Nanobody mutations against a TOMM propeptide domain protein

The target was a TOMM propeptide domain protein from Chromatiaceae.

Target sequence: MNDQSNQYQQLIAKCWADEAFKQRLLADPAGTLKAEGVAVPDGVKINALENTAQVLNLVIPARRTDLADEELSGTAGGTGYT

Starting nanobody, numbered sequentially along the chain: QVQLVETGGGLVQAGGSLRLSCAASGRGFRYGRMAWFRQAPGTEREFVALISRGGGTRYADSVKGRFVISRDNDKNMAYLQMNSLKSEDTAIYYCGAEVMLFGIPVYPNGRGPYWGQGTQVTVSS

Predicted structure:
Amino acid sequence: MNDQSNQYQQLIAKCWADEAFKQRLLADPAGTLKAEGVAVPDGVKINALENTAQVLNLVIPARRTDLADEELSGTAGGTGYT
Amino acid sequence: QVQLVETGGGLVQAGGSLRLSCAASGRGFRYGRMAWFRQAPGTEREFVALISRGGGTRYADSVKGRFVISRDNDKNMAYLQMNSLKSEDTAIYYCGAEVMLFGIPVYPNGRGPYWGQGTQVTVSS
Repeated sequence: MNDQSNQYQQLIAKCWADEAFKQRLLADPAGTLKAEGVAVPDGVKINALENTAQVLNLVIPARRTDLADEELSGTAGGTGYT
Repeated sequence: QVQLVETGGGLVQAGGSLRLSCAASGRGFRYGRMAWFRQAPGTEREFVALISRGGGTRYADSVKGRFVISRDNDKNMAYLQMNSLKSEDTAIYYCGAEVMLFGIPVYPNGRGPYWGQGTQVTVSS
């Protein structure tokens, strides 16, 4: 398990325990993450969304900009390895 | 900020070996896939090797069995061991890396992964 996975779980736990923190994260995700010590690259826009009992937010991942597969094959068909 | 710096290039005789290093800087950043590409004069940049964070590797056919990519996740380093070098391997070698946020690759300003400035490898016959 990498360090950012633990950071993510701690972030979520904080949202569940602290409504004011959750509202700050929803309103200003990048600023709130930086205040929590999360390294956020410049030029990355972050949206924070809350699922509820009645609302599921579906995330459609971007096709990865390819280090290998697009350069070799001319397709965007690389897998989403991490 | 994120920077990639390649080192280890140089002049080597055919049949020789070189080891390239790529240092990804930036405190607190984590890196996903890391890769080496190369570009010789008069050609397009071509893929050489890729390594996932978990250690899975891919190689261009032209270097299989001769080059070995590796990484050190604690130091945010990638390495390319180049053996049995040929004159056709002469090129500028570029390191590329994905920056990760919470396990997801992010692409600042919608651009591709980060790239280094390159290091020259020259193989004399």

Every structure and binding outcome here was computed, not measured in an experiment.

The first candidate, F29N+E98S, gave a predicted loss against the starting design, which remained the parent. In the parent, F29 in CDR1 lay against target A39, V40 and P41, while E98 in CDR3 formed a salt bridge with target R64 and touched L67. The candidate could not be placed reliably. Losing either the nonpolar cover or the charge pair could have been responsible.

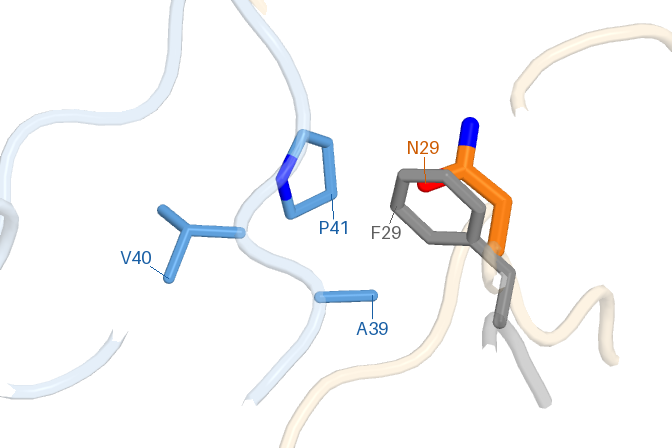
F29N beside target A39, V40 and P41, with the old side chain gray, the new one orange and target residues blue. The close-ups each come from a single predicted structure, whose polar contacts are dashed; the description keeps to bonds found in a majority of the models.

R27F+F102H brought a large predicted loss. R27 in CDR1 had only grazed target A39, but F102 in CDR3 had nestled against target Y8, L33 and V38, its backbone hydrogen-bonded to Q4. No dependable complex emerged. Polar histidine probably suited that hydrophobic patch poorly, although R27F was not tested alone.

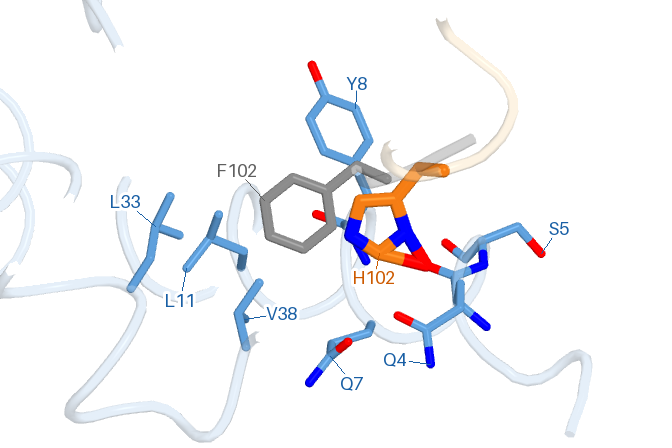
F102H near target Q4, Y8, L11, L33 and V38.

For G103P+P113K, both in CDR3, the result was a predicted loss. G103 had brushed target Q4, and P113 had rested on target T65 and L67. The new binding mode was uncertain. Proline may have restricted the loop, or lysine may have fitted badly beside the target's leucine.

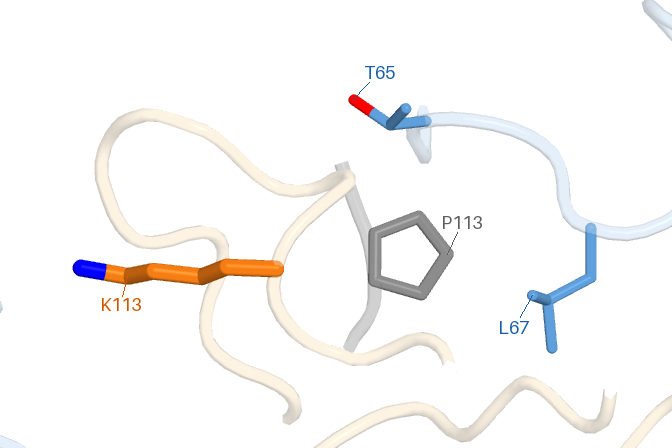
P113K, laid onto the parent's pose, beside target T65 and L67.

E98K+F102P produced a large predicted loss, with no credible placement on the target. Lysine replaced the acidic partner of target R64 with a like charge, and proline removed both the aromatic ring and the backbone NH at binder position 102. Either could have been costly.

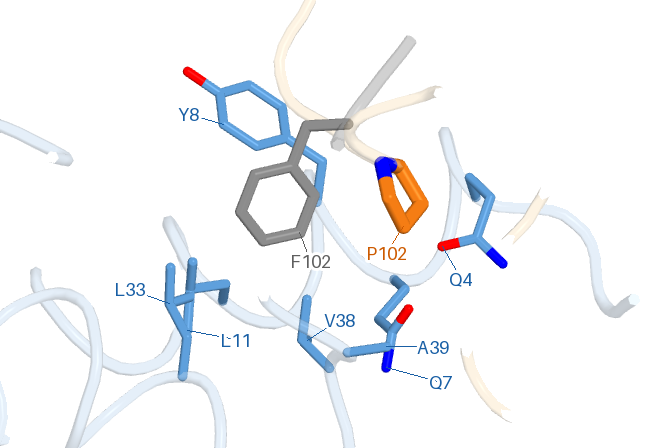
F102P near target Q4, Y8, L11, L33 and V38.

M34N+V106I came out as a predicted loss. M34 in CDR1 had made only marginal contact with target L67, while V106 in CDR3 had sat against target V44. The complex was poorly defined, leaving the cause open. Position 34 usually faces a nanobody's core, so asparagine may have disturbed the fold.

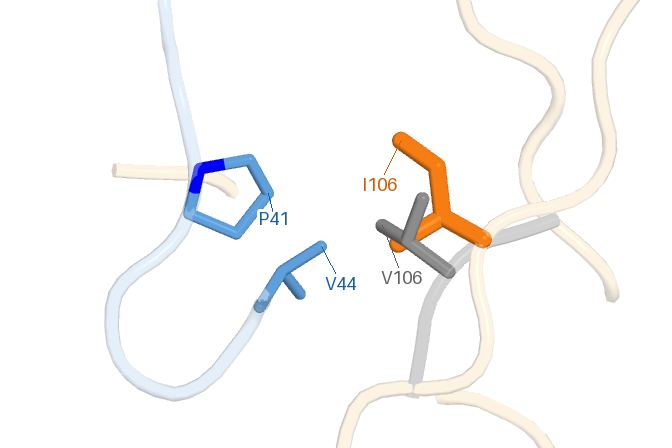
V106I beside target P41 and V44.

With G103R+V106Y came a large predicted loss and no reliable structure. Both mutations enlarged small CDR3 residues, one near target Q4 and the other against target V44. Crowding was a plausible explanation, though it could not be assigned to either site.

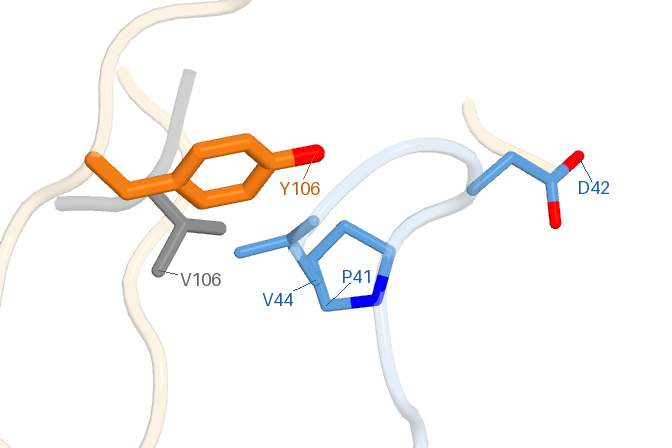
V106Y near target P41, D42 and V44.

A35G+Y107N+P113A left predicted binding essentially unchanged, and the parent was kept. The nanobody shifted, and position 35 in CDR1 lost its contact with target L67. In CDR3, Y107 had leaned on target T65 and hydrogen-bonded to its backbone, whereas N107 only skimmed target V44. A113 kept just a faint contact with target L67. The contacts did not explain why this thinning was tolerated.

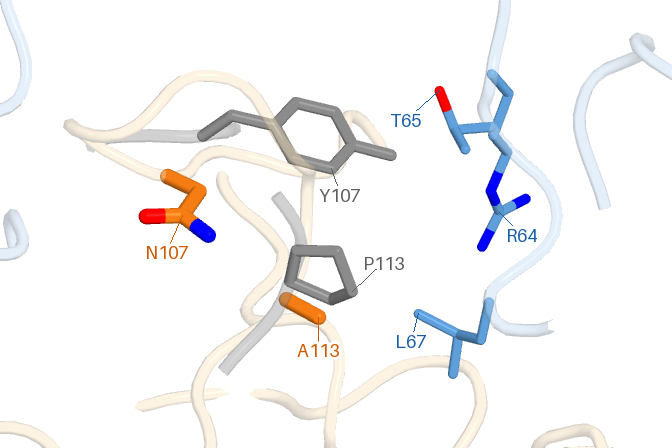
P113A and Y107N near target R64, T65 and L67.

P108V+P113A yielded a predicted gain and became the parent. V108 covered target G43 and V44 as proline had, while A113 lay against target D66 and L67 instead of T65 and L67. The nanobody resettled, bringing its V106 onto target P41, E98 closer against target R64, and R58 into a hydrogen bond with the target's D69 backbone. Losses included the salt bridge from binder R33 to target D66 and the backbone bond from binder N109 to target G43. Removing the prolines may have let CDR3 adjust while keeping its nonpolar contacts.

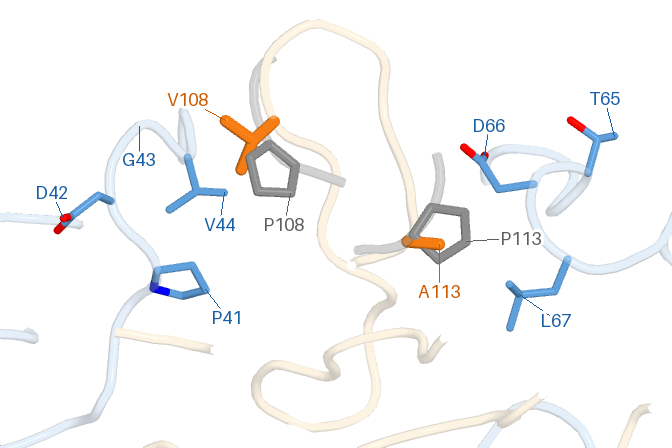
P108V and P113A along target P41 to V44 and T65 to L67.

Against this parent, G96H+G112L in CDR3 showed a predicted loss. H96 pressed on target L67, which glycine had hardly reached, but binder A35 lost that contact as the nanobody moved. G112 had made a backbone hydrogen bond to target D66, whereas L112 merely brushed target R63 and R64. Added bulk may have displaced the loop from this polar stretch.

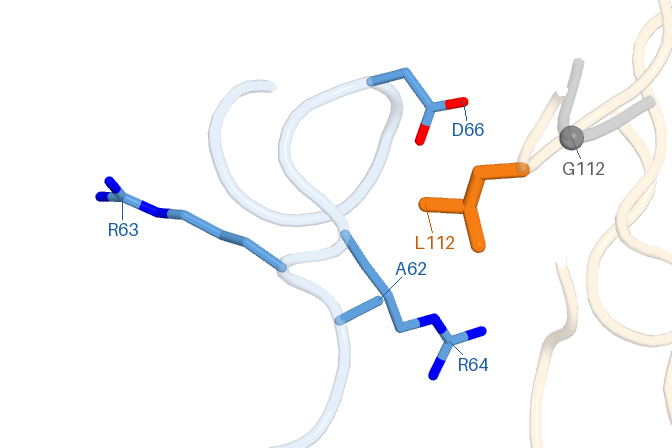
G112L near target A62, R63, R64 and D66.

Y107D+R111K led to a large predicted loss, and its binding mode was unresolved. The parent's Y107 had rested on target A62 and hydrogen-bonded to the R63 backbone, while R111, also in CDR3, lightly touched target D66. Despite the target's nearby arginines, the added acid brought no evident benefit, perhaps because desolvating it was costly.

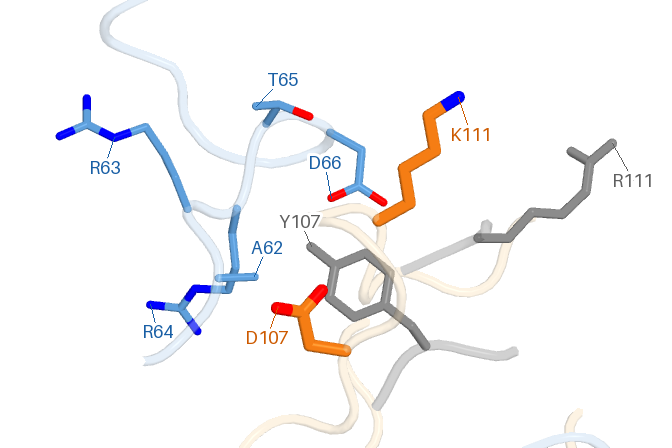
Y107D and R111K along target A62 to D66.

The outcome for A97Q+R111P was a large predicted loss. These CDR3 residues had been only fleetingly in contact with target L67 and D66, respectively, and the candidate had no trustworthy placement. Such weak contacts did not explain the result, which might have reflected a change in loop shape.

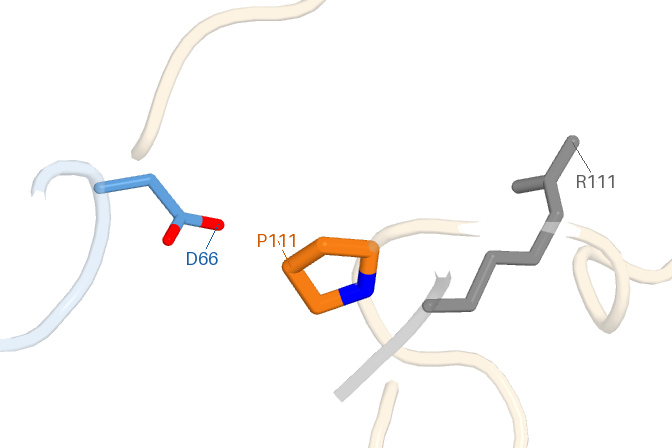
R111P beside target D66.

F29R+Y31T+Y107W also registered a large predicted loss, without a well-defined complex. Arginine put a charge where F29 had covered target A39 to P41, and tryptophan enlarged the ring beside target A62. Y31 in CDR1 had made no lasting target contact. The charge or the larger ring may have fitted poorly, but the effects could not be separated.

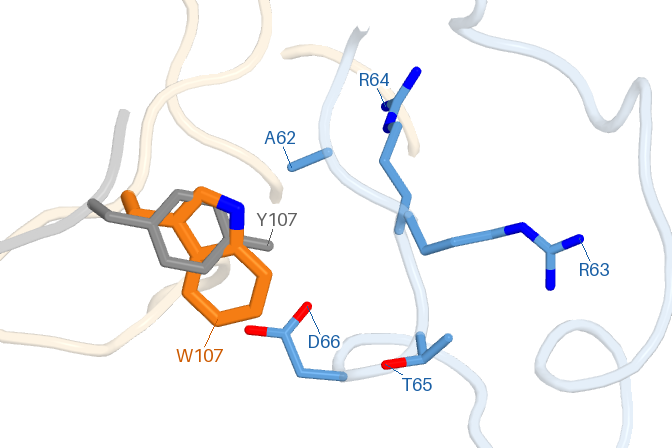
Y107W along target A62 to D66.

Y107F+G112N delivered a predicted gain and was carried forward. F107 gave up tyrosine's hydrogen bond to the target's R63 backbone but lay against both A62 and R64. N112 kept glycine's backbone bond to target D66, added a side-chain bond to the D66 backbone, and fitted against R64 and D66. Binder A113 also gained a backbone bond to target D66, while M100 and P105 met target Y81. An amide, able to donate and accept hydrogen bonds, appeared well matched to this stretch, although the gain belonged to the pair.

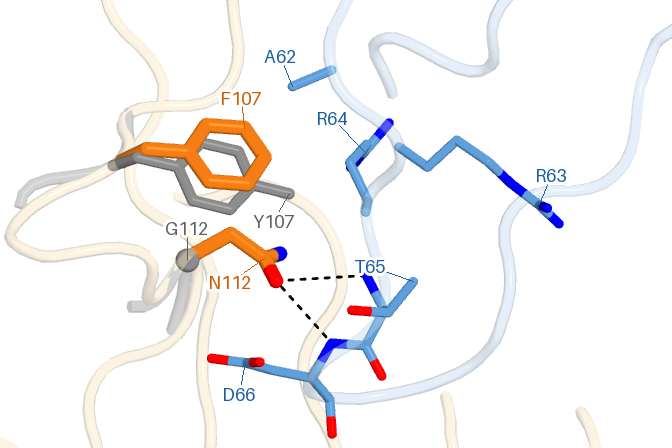
Y107F and G112N along target A62 to D66.

M100W+N112D, made on the new parent, resulted in a large predicted loss. In CDR3, M100 had touched target Y81, whereas W100 only grazed target Q4. D112 hydrogen-bonded along target R64 to D66 but placed a negative charge close to D66. Binder V106 also came away from target P41, and V108 from target V44. Repulsion and lost nonpolar contact may have outweighed the new bonds, including a salt bridge from binder R58 to target E71.

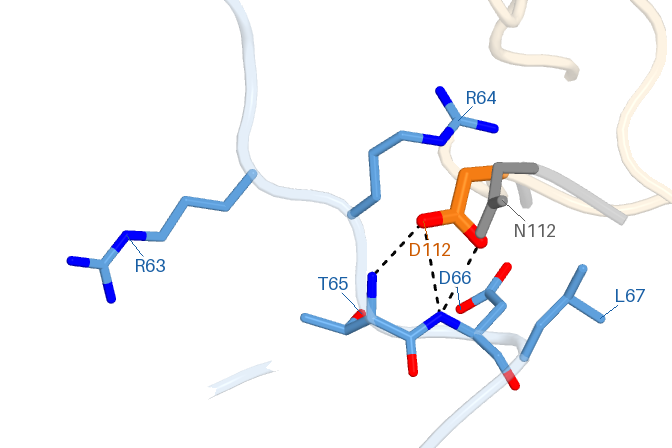
N112D along target R63 to L67.

R58Y+V108M returned a large predicted loss. R58 in CDR2 had been loosely near target A68 and D69, and tyrosine found no stable partner. M108 retained target G43 but lost V44, suggesting that compact valine fitted there better. Hydrogen bonds from binder Q1 to target D42 and from binder R33 to the target's A68 backbone also disappeared.

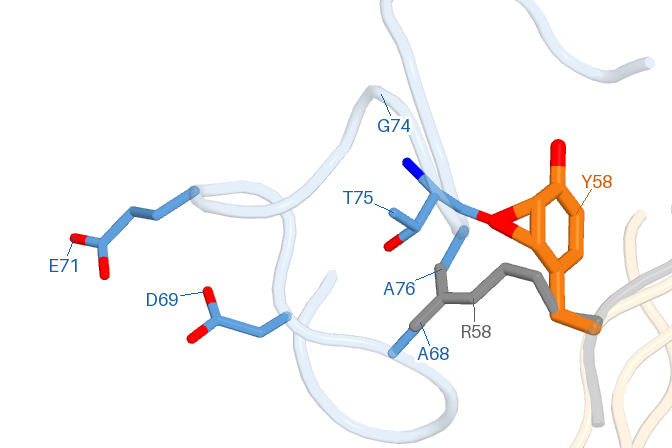
R58Y near target A68, D69, E71 and T75.

R30I+G54I+R58K gave a predicted gain and replaced the parent. In CDR1, I30 settled against target Q4, which arginine had only skimmed. In CDR2, I54 just reached target T82, where glycine had made no steady contact, and K58 lay along target L72 and hydrogen-bonded to T75. Target Y81 moved from binder M100 and P105 to R33 and S52, and binder R53 formed a backbone bond with target T82. A better grip on the target's C-terminal tail may have helped, but no mutation was isolated.

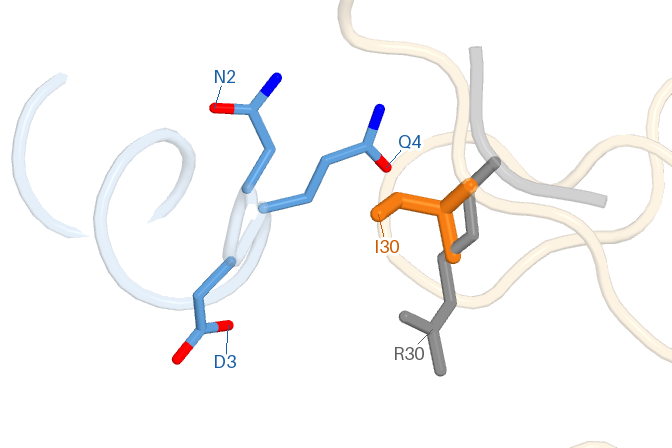
R30I beside target N2, D3 and Q4.

This candidate was the best overall, with a confidently modelled interface and a large predicted gain over the start. It carried R30I+G54I+R58K+Y107F+P108V+G112N+P113A.

Final nanobody: QVQLVETGGGLVQAGGSLRLSCAASGRGFIYGRMAWFRQAPGTEREFVALISRIGGTKYADSVKGRFVISRDNDKNMAYLQMNSLKSEDTAIYYCGAEVMLFGIPVFVNGRNAYWGQGTQVTVSS

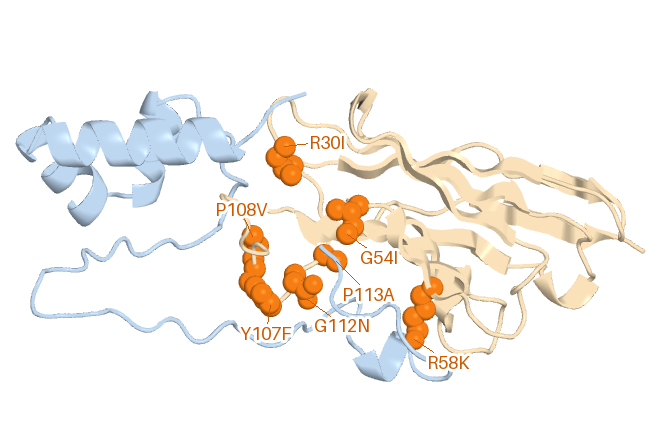
The final complex, with the target pale blue, the binder pale orange and side chains that differ from the start as orange spheres.

Since mutations always came in combination, the preferences at single positions are inferences. The predictions favor hydrophobic cover on the target's N-terminal half: binder F102 against target Y8, L11, L33 and V38, F29 over target A39 to P41, and compact valines at 106 and 108 around target P41 to V44. Along target A62 to L67, they favor phenylalanine at binder 107, an acid at 98 to pair with target R64, a neutral amide at 112 to bond with target T65 and D66, and alanine at 113. Target L67 was enclosed by binder R33, A35, F37, L50 and W115. The best design also used isoleucine at 30 against target Q4, lysine at 58 against target L72 and T75, and CDR2 contacts with target Y81 and T82.

The predictions argue against replacing the rings at binder 29 and 102, removing the acid at 98, placing an acid at 107 or 112, or adding bulk at 106 and 108.